Client: The target is a multi-ubiquitin domain-containing protein from Alphaproteobacteria, possibly a single domain of it: MGEGLHVFVNRRRFDGAHGILPRMTGESLAALLGVPADNAVVEIATEAGDWREIGMSDIVDLQTGMQVLVTRQFVMGGRGDREAAR

The starting nanobody is: QVQLQESGGGLVQPGGSLRLSCAASGFTSRSVLMRWYRQAPGEEREFVAFIIWRSGSTNYADSVKGRFTISRDNGKNTLYLQMNSLKPEDTAVYFCVATGEDGNESWGQGTQVTVSS

The two are predicted to dock like this:
């Protein structure tokens, strides 16, 4: 089987069962978490331990064990996490 | 809010084709990702394909690539799965799933596809 590839997105394991492919755009990585492209920041961990931002149309060659962060630039008008932080 | 209703399942012989539909109601521009999953008895749910609603970009599981096509019709708020060259191992209940901007998932009730001689 060809499904050994897995990555960590926001520290959660994602693999072929979630739609992970060897080459994915920033947009597609963000979409897995429900973050639309116009509200997404996607970053990957480099070998040097730094984070590098990738664009929504940029293609990432994914490798097993990669760490990906997907964050929202703006919180949609809900009251959830901001209220719960207290 | 988003309600999903699948249709188009049935009994078909190996090599045949089926087209599944997933009608979304209460749905606006809030969906980010729509997916098809399937589940055979006694097995875990398996990813089939997704489409990013606004851009139309698609991804497929290796097991269906080249045989299945996911698509959408923005005007009808409808997701499709065209399944060609069907095999017995494609037998499963197929689920439509929508992921909204809040990260929440909405699931349909599923439609049965049976591929048997």
């Amino acid at each position: 089987m060809g499904e050994g590839l897995h990555v960590f997105v926001n520290r959660r394991r994602f693999d072929g069962a979630h739609g992970i492919l060897p080459r994915m755009t920033g947009e597609s990585l963000a979409a897995l978490l429900g973050v639309p492209a116009d509200n997404a920041v996607v970053e990957i961990a480099t070998e040097a331990g730094d984070w590098r931002e990738i664009g929504m149309s940029d293609i990432v060659d994914l490798q097993t064990g990669m760490q990906v962060l997907v964050t929202r630039q703006f919180v949609m008008g809900g009251r959830g996490d901001r209220e719960a932080a207290r | 809010q988003v309600q999903l209703q699948e249709s188009g399942g049935g009994l078909v012989q190996p090599g045949g084709s089926l087209r599944l539909s997933c009608a979304a109601s209460g749905f606006t521009s809030r969906s980010v990702l729509m997916r098809w999953y399937r589940q055979a008895p006694g097995e875990e749910r398996e990813f089939v394909a997704f489409i990013i609603w606004r851009s139309g970009s698609t991804n497929y599981a290796d097991s269906v690539k080249g045989r299945f096509t996911i698509s959408r019709d923005n005007g009808k708020n409808t997701l499709y799965l065209q399944m060609n060259s069907l095999k017995p191992e494609d037998t499963a209940v197929y689920f439509c799933v929508a992921t909204g901007e809040d990260g929440n998932e909405s699931w349909g009730q599923g439609t049965q596809v049976t591929v048997s001689s």

How does it sit?

Consultant: Every structure and binding outcome here is predicted rather than measured. Numbering is sequential along each chain, not by an antibody scheme. CDR1's Val32 and Leu33 rest on the target's helical Ala31, with Leu33 also against Leu32. In CDR2, Phe50 and Ile52 meet the same helix, Ser55 hydrogen-bonds to its Glu27, and Arg54 forms a salt bridge with target Asp38. Framework Phe47 covers target Ala17 to Gly19, while CDR3's Glu101 reaches target Pro36 and Arg72.

Client: Do the swaps R54K, S55Y and N59Y compromise binding relative to this baseline?

Consultant: Yes, they are predicted to compromise it. In CDR2, Lys54 keeps the salt bridge and Tyr59 adds a hydrogen bond to target Thr25, but Tyr55 loses the one to target Glu27. That loss may outweigh the gains.

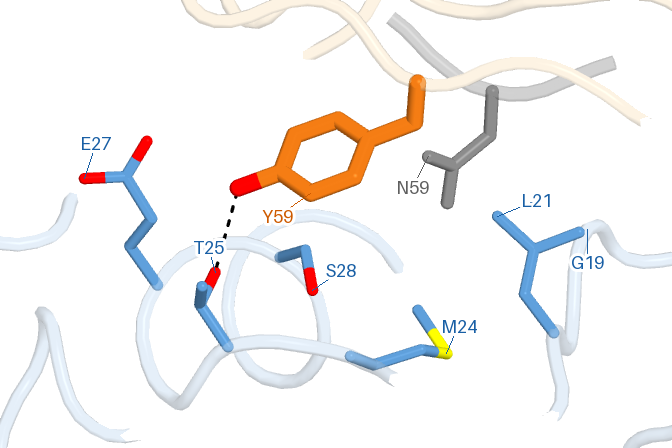
N59Y near target Leu21, Thr25 and Ser28, with the old side chain gray, the new one orange and target residues blue. Only one of the repeated predictions is pictured each time, with dashes for its possible hydrogen bonds; the text goes by what most predictions agree on, which may be fewer bonds.

Client: Starting again from the original, which way does binding move with I52V and N59A?

Consultant: Upward in the predictions, making this mutant the baseline. Both smaller side chains touch less, but binder Arg35 gains a hydrogen bond to the target's His18 backbone, and binder Tyr37 meets target Ala17. Trimming CDR2 may let that face settle closer.

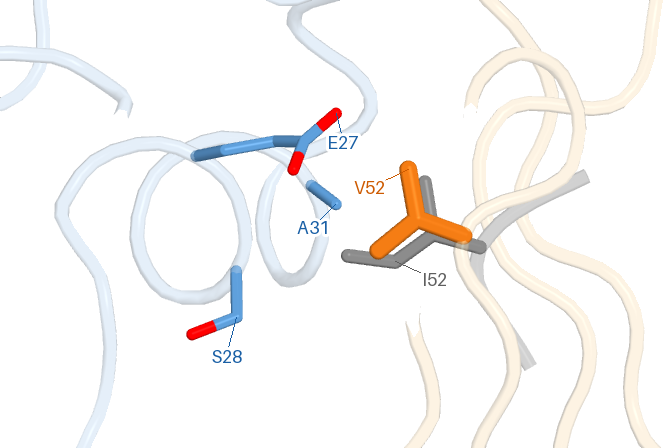
I52V beside target Glu27, Ser28 and Ala31.

Client: How do R35W and G103Y alter recognition of the target?

Consultant: Predicted recognition worsens sharply, and no reliable binding arrangement emerges. Tryptophan in CDR1 is unlikely to reproduce Arg35's bond to target His18, and tyrosine in CDR3 may crowd target Leu33 and Arg72, which Gly103 only brushes.

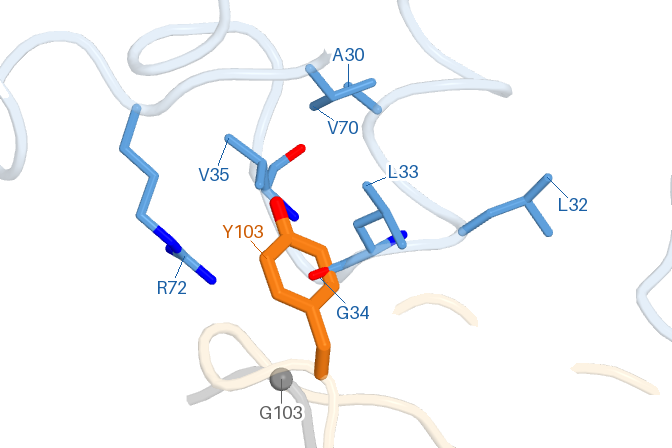
G103Y, overlaid on the baseline's pose, near target Leu33 and Arg72.

Client: With A59G, G100D and E101Y, would the binder hold on more firmly?

Consultant: Yes, more firmly as modelled, so all three carry forward. Tyr101 keeps glutamate's contact with target Pro36 and backbone hydrogen bond to Arg72, and adds a hydrogen bond to Asn39. Gly59 and Asp100 only graze the target, while binder Phe50 gains target Leu21. No swap can be credited alone.

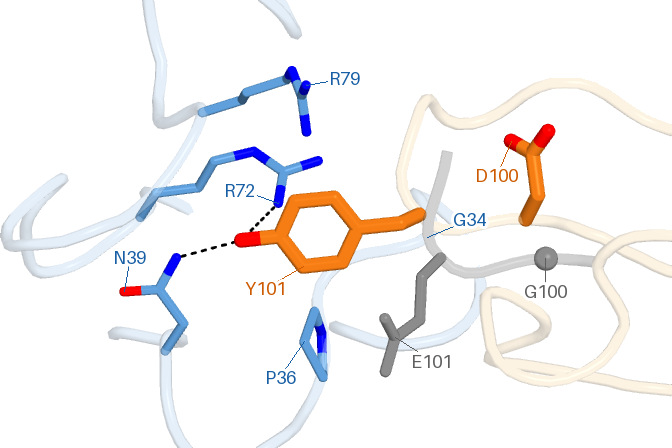
E101Y and G100D near target Gly34, Pro36, Asn39 and Arg72.

Client: Are S31I, G59N and Y101R expected to enhance or reduce affinity?

Consultant: They are expected to reduce it greatly. CDR1's position 31 stays off the target, and Arg101 loses the bond to target Asn39. Asn59 leans on target Leu21 while binder Phe50 loses that contact, so the two may compete for space.

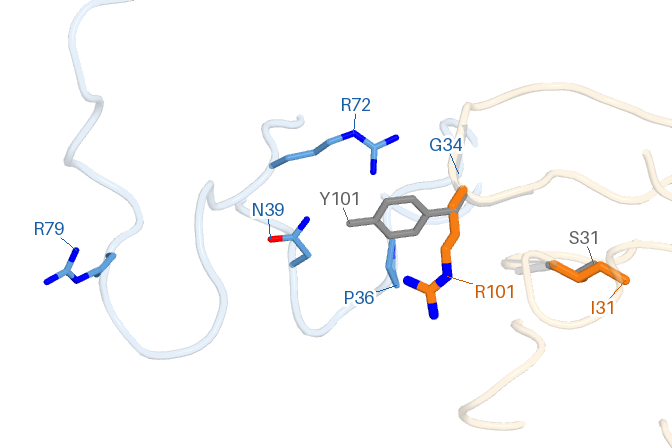
Y101R and S31I, with target Pro36, Asn39 and Arg72.

Client: In which direction do Y101R and N104L shift affinity?

Consultant: Neither; predicted affinity is about unchanged, and the baseline stays. Arg101 gives up target Pro36 and Asn39 but keeps its backbone bond to Arg72, and CDR3's position 104 remains uninvolved. Tyrosine's extra contacts look dispensable, which casts more suspicion on G59N in the previous mutant.

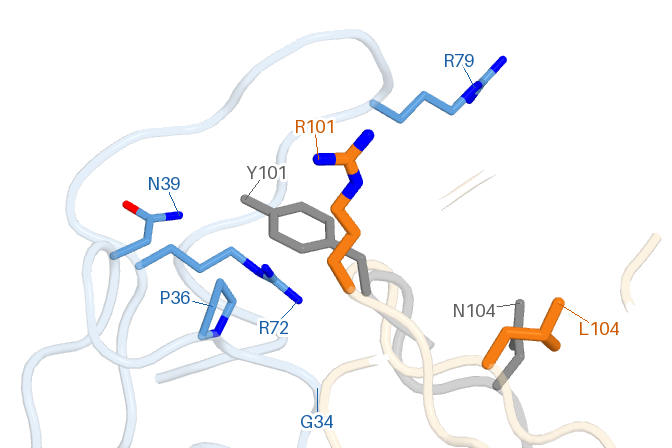
Y101R and N104L, with target Pro36, Asn39 and Arg72.

Client: Do G59L, Y101H and D102L compromise binding?

Consultant: Yes, severely in the predictions, which find no dependable pose. Leucine adds bulk where Gly59 skims target Leu21, possibly crowding it. Histidine replaces Tyr101 at target Pro36 and Asn39, and CDR3 loses a negative charge near target Arg72, so the cause is unresolved.

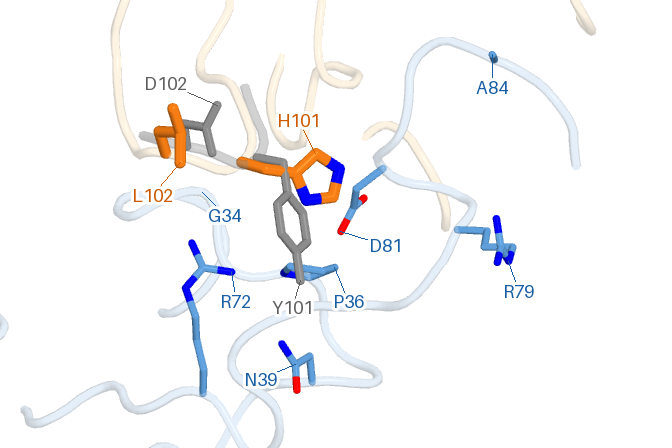
Y101H and D102L near target Pro36, Asn39 and Arg72.

Client: Which way does binding go with V32Y, R54S and D100T?

Consultant: Steeply downward, as computed, with the binder's placement uncertain. Val32 nestles against target Ala31, Gly34 and Pro36, where tyrosine may not fit. Serine cannot make Arg54's salt bridge to target Asp38, while Asp100 has little contact to lose.

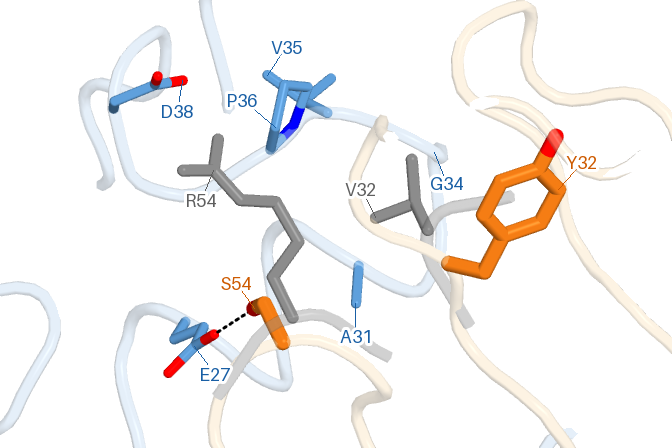
V32Y and R54S near target Ala31, Gly34, Pro36 and Asp38.

Client: How do F50Y, S55R and G59A affect recognition?

Consultant: It is predicted to become much worse, without a convincing complex. Phe50 lies against target Leu21, Met24 and Ser28, where an added hydroxyl could be buried without a partner. Arginine also replaces Ser55 at target Glu27. Ala59 appears in an earlier baseline, making it a weaker suspect.

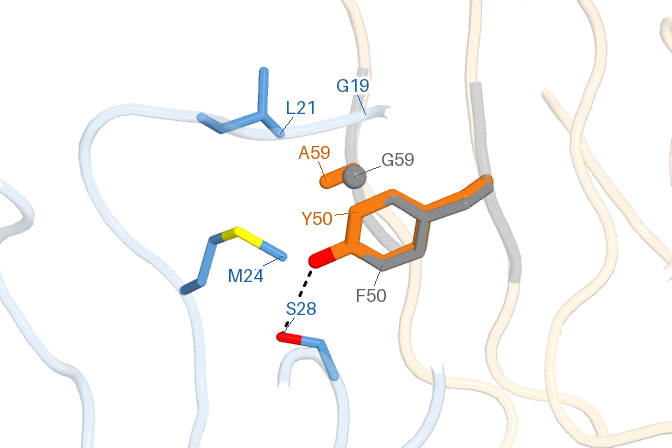
F50Y and G59A near target Leu21, Met24 and Ser28.

Client: Would L33I and V52I give a firmer hold?

Consultant: No, a far looser one is predicted. Ile52 regains target Glu27, but Ile33 loses target Leu32 and keeps only Ala31. Isoleucine branches nearer the backbone than leucine, which may deny it that hydrophobic contact.

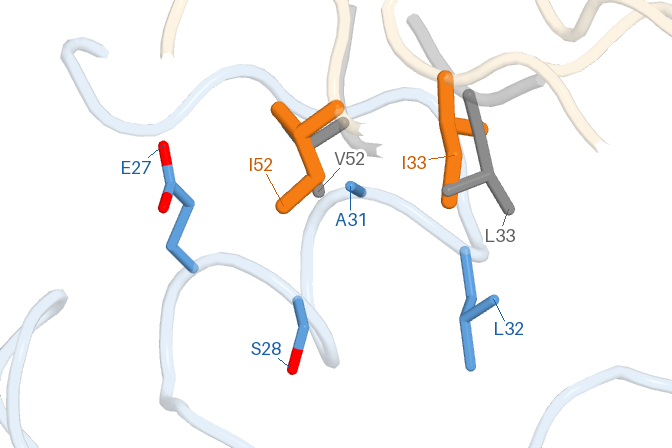
V52I and L33I against target Glu27, Ser28, Ala31 and Leu32.

Client: Should R35L and F50L enhance or reduce affinity?

Consultant: A large reduction is expected, and the pose becomes unreliable. Leu35's side chain cannot hydrogen-bond to the target's His18 backbone, and Leu50 offers less surface than phenylalanine to target Leu21 and Met24. Either could be responsible.

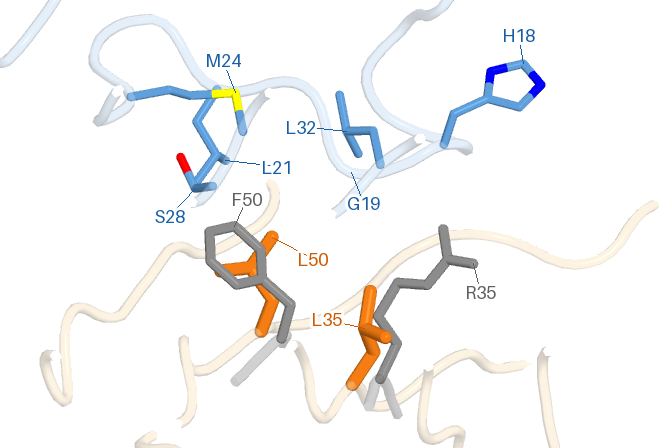
F50L and R35L near target His18, Leu21, Met24 and Ser28.

Client: Where do L33I, S57F and Y101L send affinity?

Consultant: Downward; predicted affinity drops a long way. CDR2's Phe57 gains packing against target Thr25 and Ser28, and Leu101 loses target Asn39 while keeping Pro36 and Arg72. Ile33 again misses target Leu32, and that repetition suggests the contact matters.

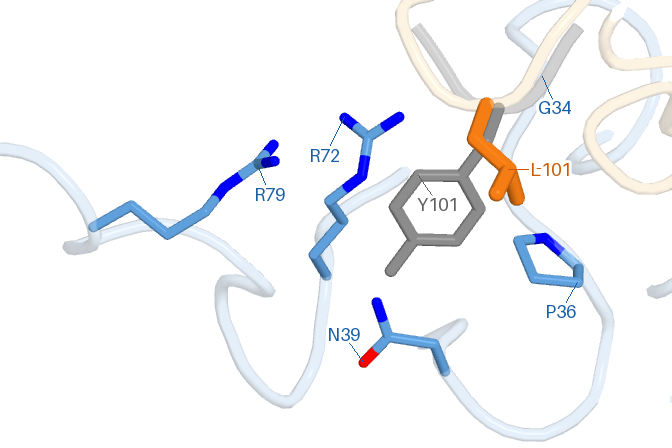
Y101L beside target Pro36, Asn39 and Arg72.

Client: Do L33D and F50L compromise binding?

Consultant: Yes, heavily by prediction, leaving no trustworthy pose. Aspartate puts a charge where Leu33 meets the target's nonpolar Ala31 and Leu32, which is probably costly to bury. The aromatic ring at binder position 50 disappears too.

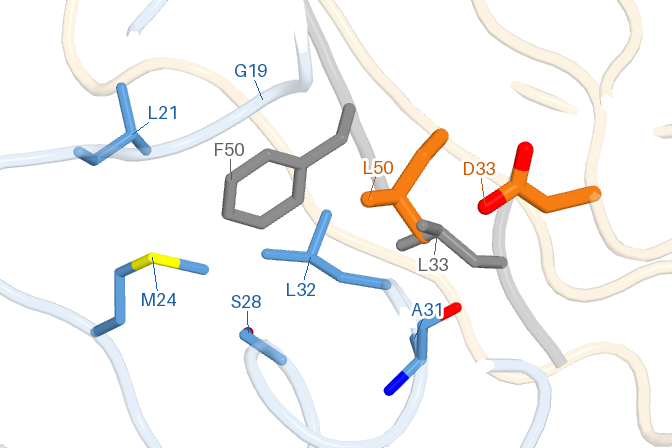
F50L and L33D near target Leu21, Met24, Ala31 and Leu32.

Client: What direction does binding take with L33N, F50M and V52L?

Consultant: Far downward in the model, with no settled placement. Asn33 brings polarity to the same nonpolar patch, flexible Met50 replaces a flat ring, and Leu52 enlarges a valine already against target Ser28 and Ala31. Together they plausibly spoil the fit around the helix.

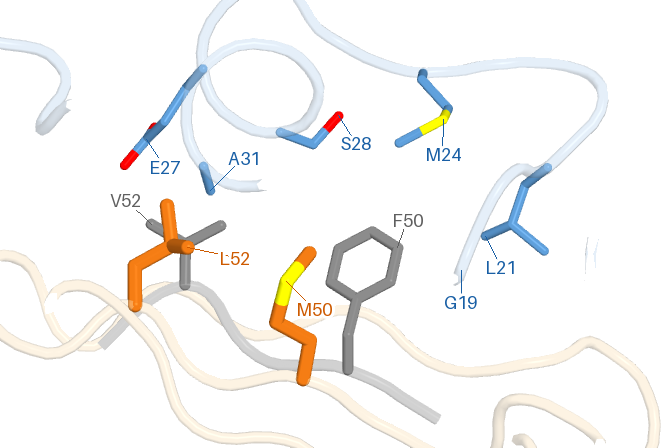
F50M and V52L near target Leu21, Met24, Ser28 and Ala31.

Client: How do S31I, D102L and E105D alter recognition?

Consultant: Predicted recognition improves, and this mutant becomes the baseline. The contacts don't explain why: binder positions 31 and 105 have no lasting target contact, Leu102 merely brushes target Gly34 and Arg72, and Tyr101 loses target Pro36. S31I and D102L are evidently tolerable here, despite their earlier company.

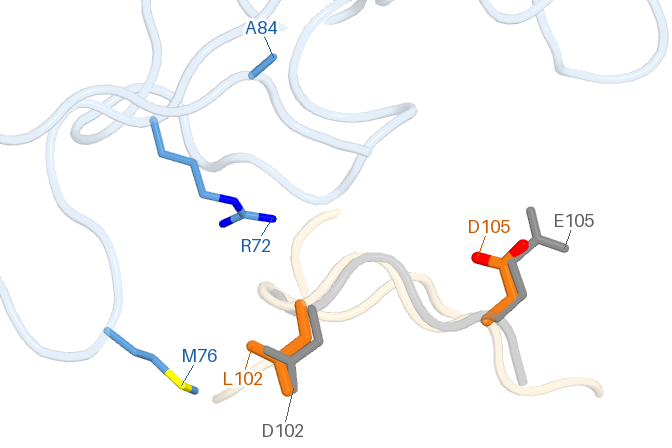
D102L and E105D, with target Arg72, Met76 and Ala84.

Client: With L33P, R35Y and Y101Q, would the binder grip more firmly?

Consultant: No, much less firmly in the predictions, which yield no credible complex. Proline removes Leu33's reach toward target Leu32 and may distort CDR1, while tyrosine replaces the arginine bonded to target His18. Gln101 could in principle keep the backbone bond to target Arg72.

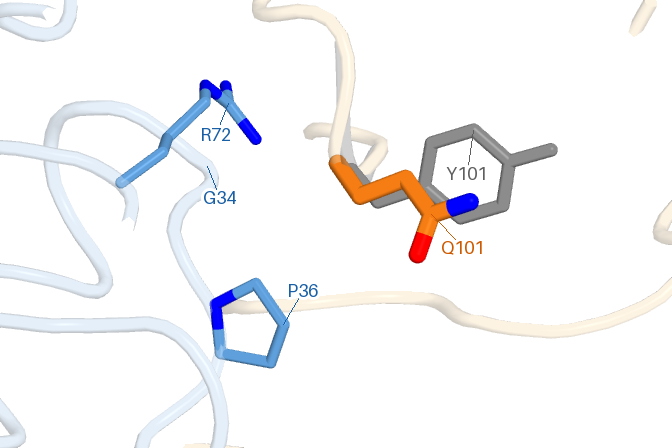
Y101Q, overlaid on the baseline's pose, near target Gly34, Pro36 and Arg72.

Client: Are R54K, S55R and L102V expected to be enhancing or reducing?

Consultant: They are expected to be neither, so the baseline stands. Lys54 loses the salt bridge to target Asp38, but Arg55 forms one with target Glu27 and hydrogen-bonds to the target's Ser57, perhaps compensating. Val102 touches as lightly as leucine. That Arg55 is tolerated here points toward F50Y in the earlier mutant containing both.

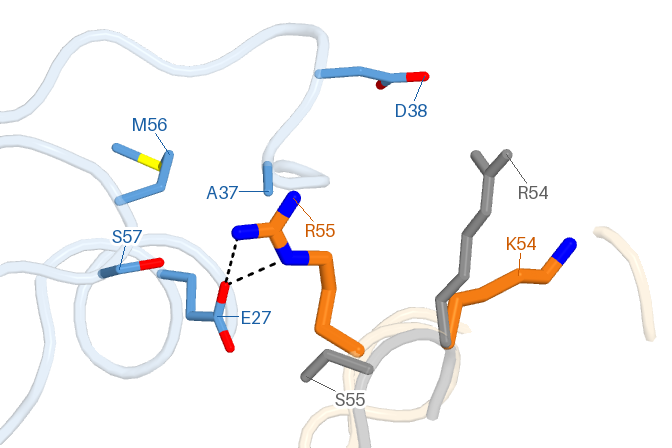
S55R and R54K near target Glu27, Ala37, Asp38 and Ser57.

Client: Which design comes out best overall?

Consultant: The one carrying S31I, I52V, N59G, G100D, E101Y, D102L and E105D. Its predicted binding is far better than the starting design's, with a confidently modelled interface: QVQLQESGGGLVQPGGSLRLSCAASGFTSRIVLMRWYRQAPGEEREFVAFIVWRSGSTGYADSVKGRFTISRDNGKNTLYLQMNSLKPEDTAVYFCVATDYLGNDSWGQGTQVTVSS

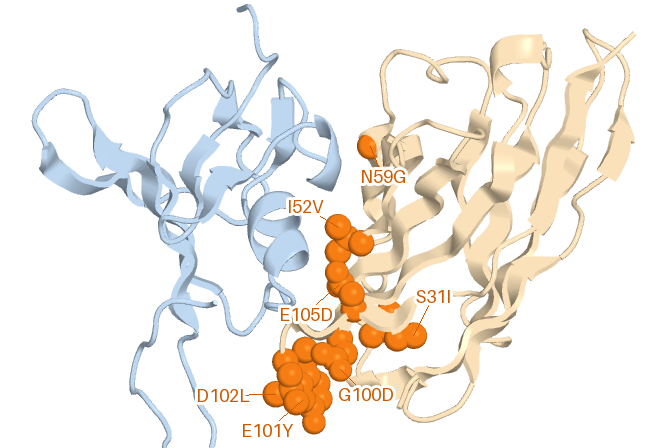
The whole final complex, with the target pale blue, the binder pale orange and side chains that differ from the start as orange spheres.

Client: What does this target want from a binder?

Consultant: The predictions favor a close hydrophobic fit around its helix: binder Val32 at target Ala31, Gly34 and Pro36, Leu33 at Ala31 and Leu32, Phe50 at Leu21, Met24 and Ser28, and a compact Val52 alongside. Binder Arg35, Tyr37 and Phe47 hold the target's Ala17 to Gly19 stretch, the first two through hydrogen bonds to its backbone.

They also favor hydrogen-bond donors or positive charge at binder positions 54, 55 and 57, facing the target's acidic Glu27 and Asp38, and a very small residue at 59. Position 101 bonds to target Arg72 through backbone and appears to accept varied side chains.

They disfavor replacing binder Leu33, Arg35 or Phe50, even conservatively, and adding bulk at 32, 52 or 59. Because every mutant combines swaps, these preferences remain inferences.